# Antibody Fv substitutions against UPF0102 protein GX721_06235

The binder, an antibody Fv, covered a surface of UPF0102 protein GX721_06235 (Terrabacteria group) formed mainly by a strand, the loop following it and a helix. This patch was rich in arginine, with phenylalanine, lysine and glutamate side chains among the arginines.

Target sequence: MCQSSRELGARGEDIAIEHLESLGFYVVSRNFRTRFGEIDLIARDGDTIVFVEVKARRSRQFGRAVEQITKGKQRKIVKTAGEYLRRSGSLESCVRFDVLAIDILPGGEVRIEHVKGAFNGWR

Starting binder: VH: EVQLVESGGGLVRPGRSLRLSCTVSGFTFSNYDMSWVRQAPGKGLEWISFIATKLLLGTKEYAASVKGRFTISRDDSKNIAYLQMNSLKTEDTAVYYCTREDAYPKGNTYRYVMAVWGQGTTVTVSS VL: DIQMTQSPSSLSASVGDRVTITCRTSQDIDDRLAWYQQKPGKAPKLLIFDATSLQTGVPSRFSGSGSGTVFTLTISSLQPEDFAAYYCQQYVTESFTFGQGTRLEIK

A model of the two together, with the target as the first chain:
Amino acid sequence: MCQSSRELGARGEDIAIEHLESLGFYVVSRNFRTRFGEIDLIARDGDTIVFVEVKARRSRQFGRAVEQITKGKQRKIVKTAGEYLRRSGSLESCVRFDVLAIDILPGGEVRIEHVKGAFNGWR
Amino acid sequence: EVQLVESGGGLVRPGRSLRLSCTVSGFTFSNYDMSWVRQAPGKGLEWISFIATKLLLGTKEYAASVKGRFTISRDDSKNIAYLQMNSLKTEDTAVYYCTREDAYPKGNTYRYVMAVWGQGTTVTVSS
Amino acid sequence: DIQMTQSPSSLSASVGDRVTITCRTSQDIDDRLAWYQQKPGKAPKLLIFDATSLQTGVPSRFSGSGSGTVFTLTISSLQPEDFAAYYCQQYVTESFTFGQGTRLEIK
Repeated sequence: MCQSSRELGARGEDIAIEHLESLGFYVVSRNFRTRFGEIDLIARDGDTIVFVEVKARRSRQFGRAVEQITKGKQRKIVKTAGEYLRRSGSLESCVRFDVLAIDILPGGEVRIEHVKGAFNGWR
Repeated sequence: EVQLVESGGGLVRPGRSLRLSCTVSGFTFSNYDMSWVRQAPGKGLEWISFIATKLLLGTKEYAASVKGRFTISRDDSKNIAYLQMNSLKTEDTAVYYCTREDAYPKGNTYRYVMAVWGQGTTVTVSS
Repeated sequence: DIQMTQSPSSLSASVGDRVTITCRTSQDIDDRLAWYQQKPGKAPKLLIFDATSLQTGVPSRFSGSGSGTVFTLTISSLQPEDFAAYYCQQYVTESFTFGQGTRLEIK
């Protein structure tokens, strides 16, 4: 039974949340949207605010998680994160941008590549 | 008291340049995005450009009608936003307003409003 | 860019009348729409945001409705100070757009 791309994305985000929580992250927000773009997940890793891009992949083909996020997409994520920080009063907080690539293998097995600090935001 | 005061308007010939200034007071300028909106005589409002704060990477956007000819900028230390208008055309004749954008969350989305406006400065482009 | 089309472009009415102004958008903007009032020689004034929310200090005779691609501004009982131009505006994308405006004149 083939899953749609929307179903794959939604399943990927649920898997990402479970993974982050298993590592002790606290997930604060999901699908945060602004006029600049969307952030899939916002979480805390201790005192650090982590903005997480989730990429669900159907293939074990060559390709790193970071390579699937264009510079244009990275800039949209950073701007969207800035909006979150502006309202929340978290401008002085430590901030990190992570990528979670979720491979759904033949037979339904799941493999996760979690890249902490996958790209720089400001500075 | 929150104030936005535009200046630099005047009469110019087509093809020439003019720089508008928007001097702000009564709030922390570096925390706010700013827009320019113009209104030709007897016509409606046209949003033409905005500039975001450093937190939003100083993002600039332009309406198609001015892209490539106009440049928005800001100097946070002086509390001034600028609009550099090059290659002016007669259709650029308008009152130019600067506005402060206020942004706020609603649910998991962000919303935007232009509740604070200057009184405008008039630019006339004619031969 | 998101196209914003207002109707009517002008309207004559009397004090006490109920009037409705419509804004149509070229794509679904959910509820991310504002209404502005502008009197001659003055800067625009925000009336309604998020399609239905009344800005502080705006009289309750003003109301907004709609979502998606069709929105209305209603004035339930016109007052002399309501004769002005009215504009809708979307804030979905980085490039804002206004409707072309509706001029409300005294009959």

All structures and binding outcomes here were computed, and none came from an assay. Numbering runs sequentially along each chain. Binder residues are marked VH or VL, and unmarked residues belong to the target. Each variant was compared with its parent sequence, the best design up to that point.

In the starting model, the third VH loop paired its backbone with Arg33, while the second VH loop lay against Phe36 and the helix bearing Lys79, Glu83 and Arg86.

## 1. VH N31D/Y32D/E101D/Y112E

Once VH N31D/Y32D/E101D/Y112E was made, the binder was predicted to grip the target more loosely than the parent sequence did. In the parent, VH Glu101 formed a salt bridge with Arg35, VH Tyr112 lay against Arg35 and hydrogen-bonded to Glu83, and VH Asn31 and VH Tyr32 touched Arg86. The variant could not be placed reliably. Although acids might seem suited to a basic patch, VH Glu112 may have repelled Glu83.

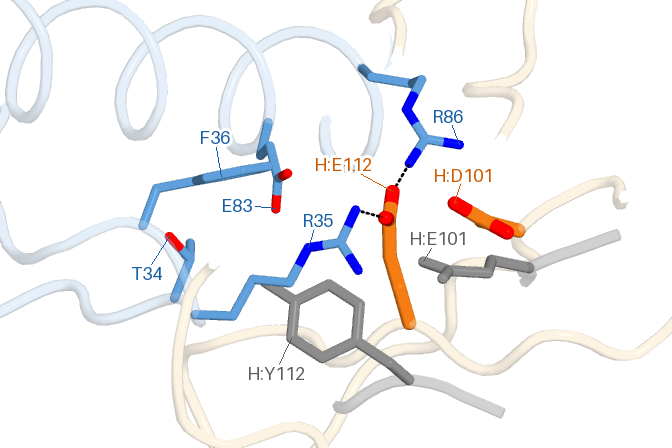
VH Y112E/E101D near target Arg35 and Glu83, with old side chains in gray, new ones in orange and target residues in blue. These views use one predicted model apiece and draw its polar contacts as dashes; some don't hold up in repeat predictions, and the text doesn't count them.

## 2. VH L57D and VL V92R/E94D

Introducing VH L57D and VL V92R/E94D decreased the predicted affinity. VH Leu57 had rested on Arg75, Val78 and Lys79, VL Glu94 had paired with Lys79, and VL Val92 had grazed Arg35. No dependable pose emerged. An arginine near Arg35 could have been repulsive, but the three effects were not separated.

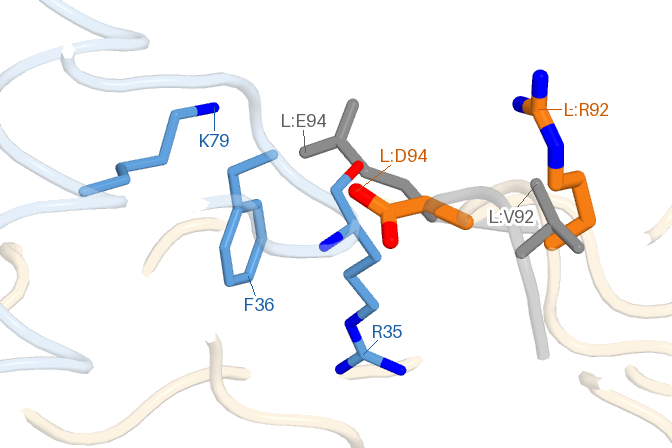
VL E94D/V92R laid onto the parent's pose, beside target Arg35, Phe36 and Lys79.

## 3. VH L56N

With VH L56N in place, the binder was predicted to bind more tightly. The leucine had packed against Phe36, Lys79, Gly82 and Glu83. Asparagine kept the Phe36 contact and hydrogen-bonded to Glu83, Arg86 and the Lys79 backbone, suggesting that an amide of similar size better suited these polar surroundings. Elsewhere, VH Thr59 gained a hydrogen bond to Lys79, while VH Tyr110 and VH Tyr112 each lost one to the target backbone. This variant became the parent sequence.

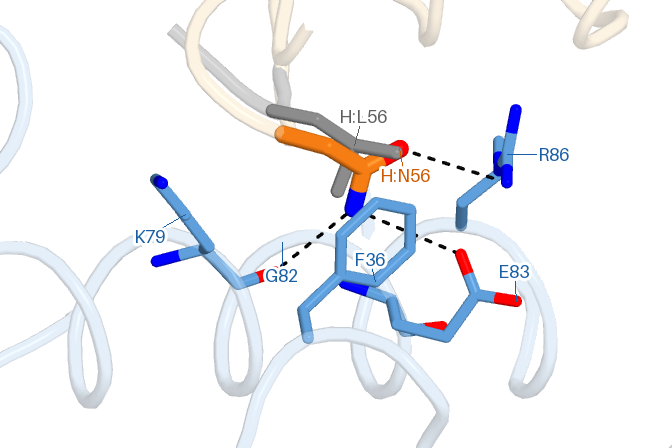
VH L56N among target Phe36, Lys79, Glu83 and Arg86.

## 4. VH N31Y/T59N/Y112F

With VH N31Y/T59N/Y112F, recognition of the target was expected to deteriorate sharply. The original residues had hydrogen-bonded to Arg86, Lys79 and Glu83, respectively, and the new contacts were uncertain. Phenylalanine lacks the hydroxyl that tyrosine can offer Glu83, a plausible cost, though either other substitution could have contributed.

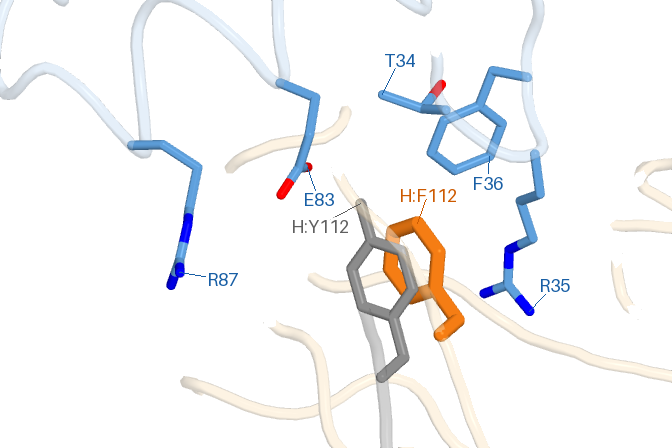
VH Y112F near target Thr34, Arg35 and Glu83.

## 5. VL E94N

After VL E94N, the modelled binder gripped the target more tightly than the parent sequence did. VL Glu94 no longer had a stable target contact in that parent. Asparagine settled against Arg35 and hydrogen-bonded to its backbone, which apparently outweighed the loss of packing between VH Phe50 and Phe36. The substitution was carried forward.

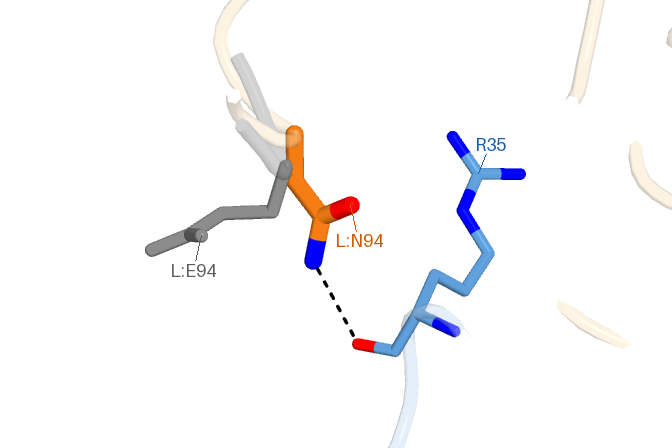
VL E94N beside target Arg35.

## 6. VH A52T

Introducing VH A52T greatly decreased the computed affinity. The alanine had sat against Phe36, and the variant gave no trustworthy pose. A branched side chain may have crowded that ring in this parent's arrangement of the loop.

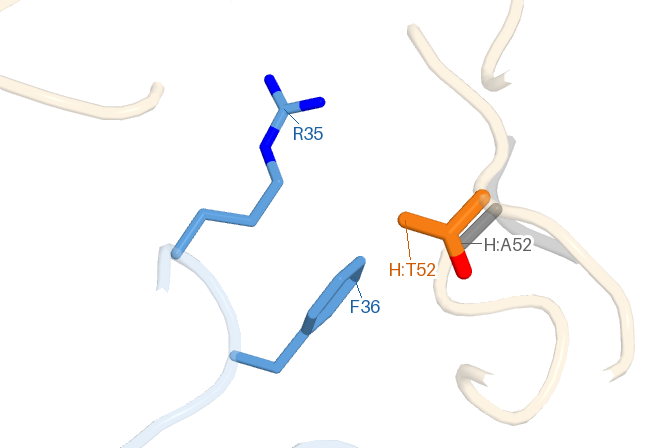
VH A52T laid onto the parent's pose, near target Arg35 and Phe36.

## 7. VH A103V

The VH A103V variant was predicted to bind more loosely. Both alanine and valine packed against Arg87, so the contacts did not explain the decline.

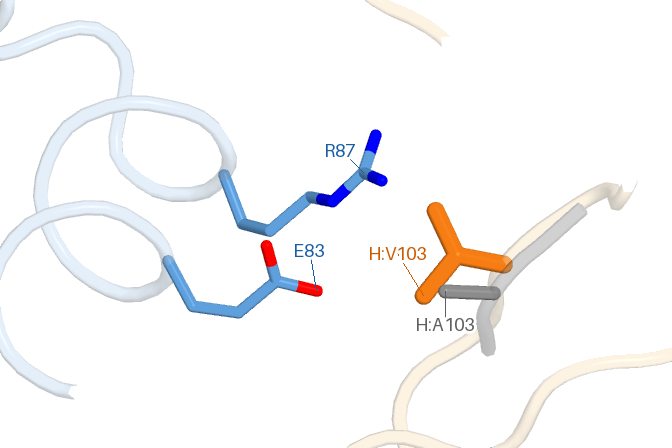
VH A103V near target Glu83 and Arg87.

## 8. VH N56R

When VH N56R was made, predicted recognition deteriorated severely. In the parent sequence, VH Asn56 touched Phe36 and hydrogen-bonded to the Lys79 backbone. The variant's placement was uncertain, but a long cation probably fitted poorly near Lys79 and Arg86.

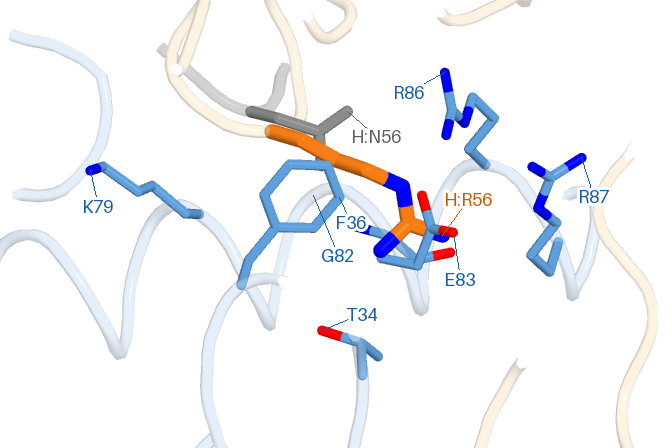
VH N56R laid onto the parent's pose, among target Phe36, Lys79, Glu83 and Arg86.

## 9. VH N56H

Once VH N56H was made, the binder was expected to grip far more loosely than the parent sequence. Histidine kept the Phe36 contact and hydrogen-bonded to Glu83, but gave up the bond to the Lys79 backbone. Some packing was gained elsewhere, while the salt bridge from VH Asp33 to Arg86 and the hydrogen bond from VH Thr109 to Arg33 disappeared. Accommodating the ring may have shifted the wider interface.

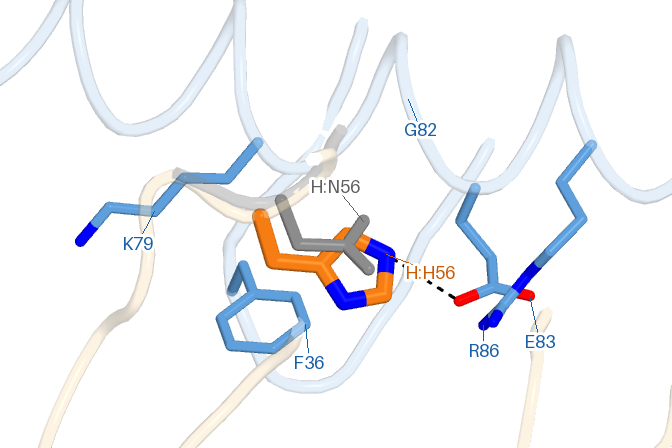
VH N56H among target Phe36, Lys79, Glu83 and Arg86.

## 10. VH N56Y

Introducing VH N56Y lowered the predicted affinity steeply. No reliable pose showed what replaced the asparagine's contacts with Phe36 and Lys79. Together with arginine and histidine, tyrosine suggested that this position had little room for bulk.

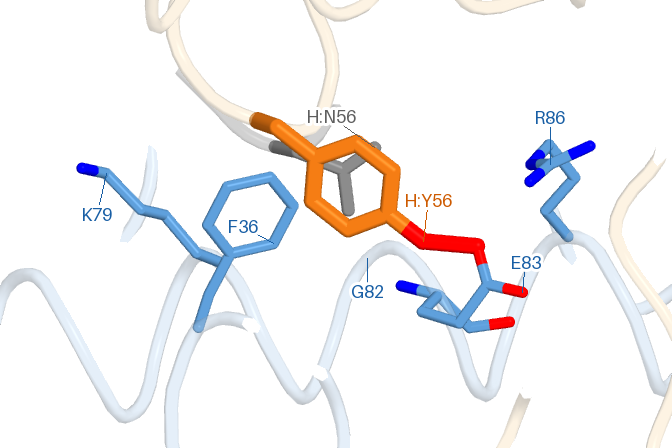
VH N56Y near target Phe36, Lys79, Gly82 and Glu83.

## 11. VH L57I/Y110A/Y112F

Carrying VH L57I/Y110A/Y112F, the binder was computed to bind far more loosely. VH Leu57 had lain along the helix, VH Tyr110 against Phe32 and Arg87, and VH Tyr112 against Arg35 and Glu83. The new contacts could not be established. Removing one tyrosine's ring and the other's hydroxyl probably weakened this region, though neither change was tested alone.

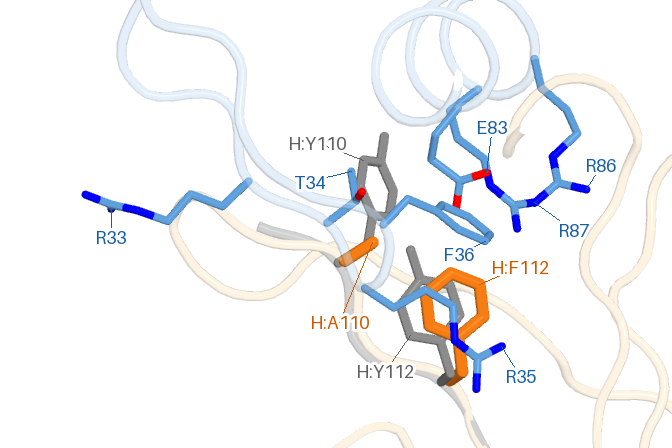
VH Y110A/Y112F laid onto the parent's pose, near target Arg33, Arg35, Glu83 and Arg87.

## 12. VH A52T/L55F/A103V and VL R32E

With VH A52T/L55F/A103V and VL R32E, recognition was predicted to improve. VL Arg32 had made no lasting contact, whereas glutamate formed a salt bridge with Arg33. VH Phe55 covered Gly82, Arg86 and Leu91, where leucine had met Gly82 and Trp122. VH Thr52 and VH Val103 kept the alanines' contacts with Phe36 and Arg87, respectively. Elsewhere, VH Tyr110 packed more broadly, and Arg86 lost its bonds to VH Asn31 and VH Asp33.

All four substitutions entered the parent sequence, although VH A52T and VH A103V had each been unfavorable alone. The charge reversal or the new ring may have offset them or changed how they fitted.

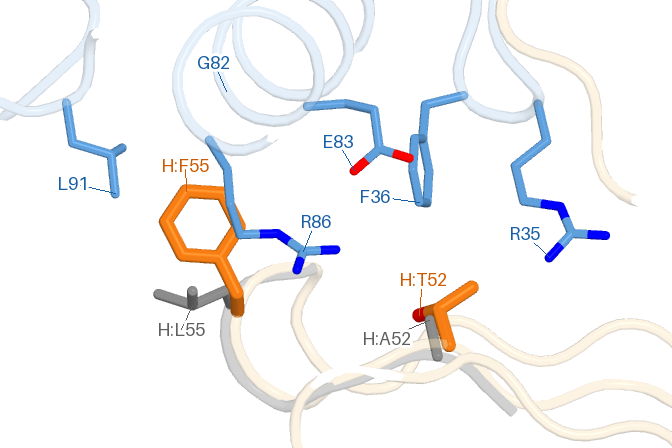
VH L55F/A52T, with the parent laid onto the new pose, near target Phe36, Gly82, Arg86 and Leu91.

## 13. VH T53I/L57D and VL V92K

After VH T53I/L57D and VL V92K, the predicted grip was tighter than that of the parent sequence. VH Ile53 packed against Arg86 and VH Asp57 formed a salt bridge with Lys79, each replacing a glancing contact. VL Lys92 only brushed Arg33, losing the valine's backbone hydrogen bond. The VH changes offered the likelier explanation, but neither was isolated, and VH L57D had also appeared in the unfavorable variant 2. All three were carried forward.

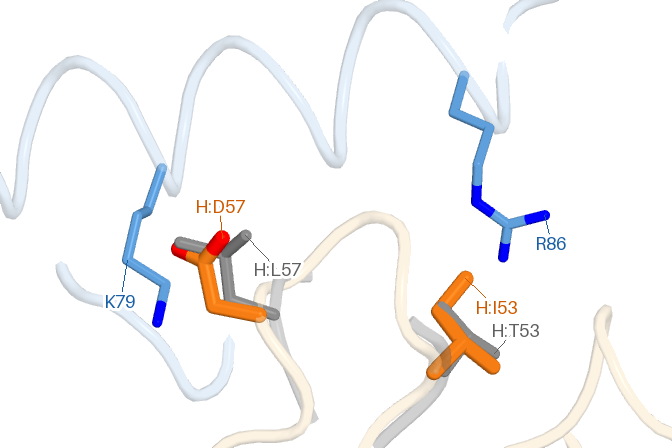
VH T53I/L57D beside target Lys79 and Arg86.

## 14. VH Y112I

Introducing VH Y112I greatly decreased the modelled affinity. Isoleucine still touched Arg35 but lost the tyrosine's packing against Thr34 and its hydrogen bond to Glu83. Nearby, VH Tyr110 lost contact with Glu83 and Tyr84. This suggested that VH Tyr112 both bridged the target's strand and helix and supported its neighbor.

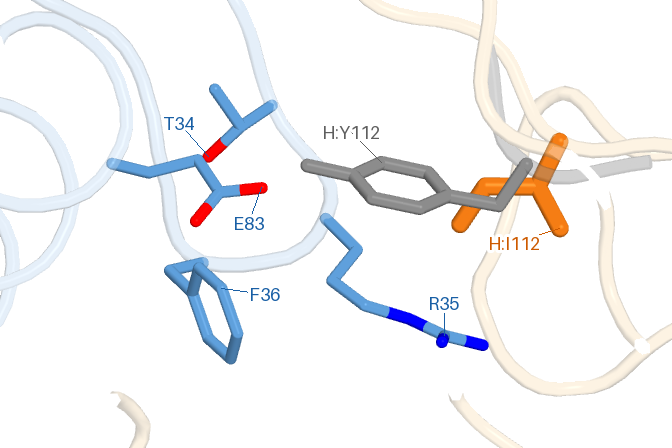
VH Y112I near target Thr34, Arg35 and Glu83.

## The resulting design and the target's preferences

Variant 13 was the best overall, with a confidently modelled interface and far stronger predicted binding than the starting binder. It carried VH A52T/T53I/L55F/L56N/L57D/A103V and VL R32E/V92K/E94N.

Final binder: VH: EVQLVESGGGLVRPGRSLRLSCTVSGFTFSNYDMSWVRQAPGKGLEWISFITIKFNDGTKEYAASVKGRFTISRDDSKNIAYLQMNSLKTEDTAVYYCTREDVYPKGNTYRYVMAVWGQGTTVTVSS VL: DIQMTQSPSSLSASVGDRVTITCRTSQDIDDELAWYQQKPGKAPKLLIFDATSLQTGVPSRFSGSGSGTVFTLTISSLQPEDFAAYYCQQYKTNSFTFGQGTRLEIK

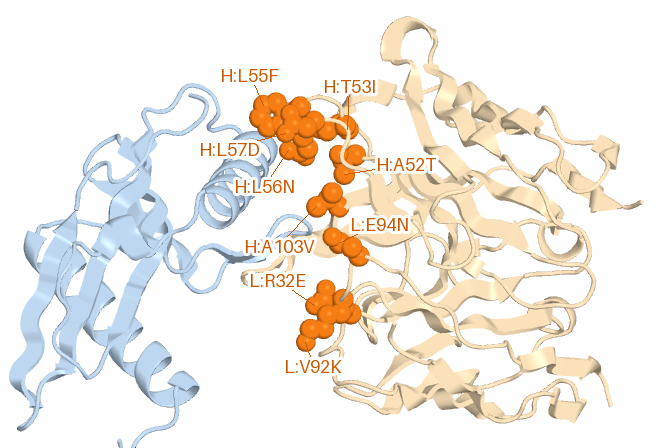
The whole final complex, with the target in pale blue, the binder in pale orange and side chains differing from the start as orange spheres.

The predictions favored a core in which VH Asn108 and VH Tyr110 paired with the Arg33 backbone, while the tyrosines at VH 110 and 112 spanned strand and helix. They also favored compact amides able to reach the target backbone: asparagine at VH 56, near Lys79, and at VL 94, near Arg35. These were the only gains traced to single substitutions.

Around that core, the favored design placed acids opposite particular cations: VH Asp33 and VH Glu101 at Arg35, VH Asp57 at Lys79, and VL Glu32 at Arg33. Hydrophobic VH Ile53 and VH Phe55 lay against Arg86. The new residues among these were supported only in combination.

The predictions disfavored bulky residues at VH 56, every variant that replaced VH Tyr112, including the broadly acidic one, and VH A52T or VH A103V made alone.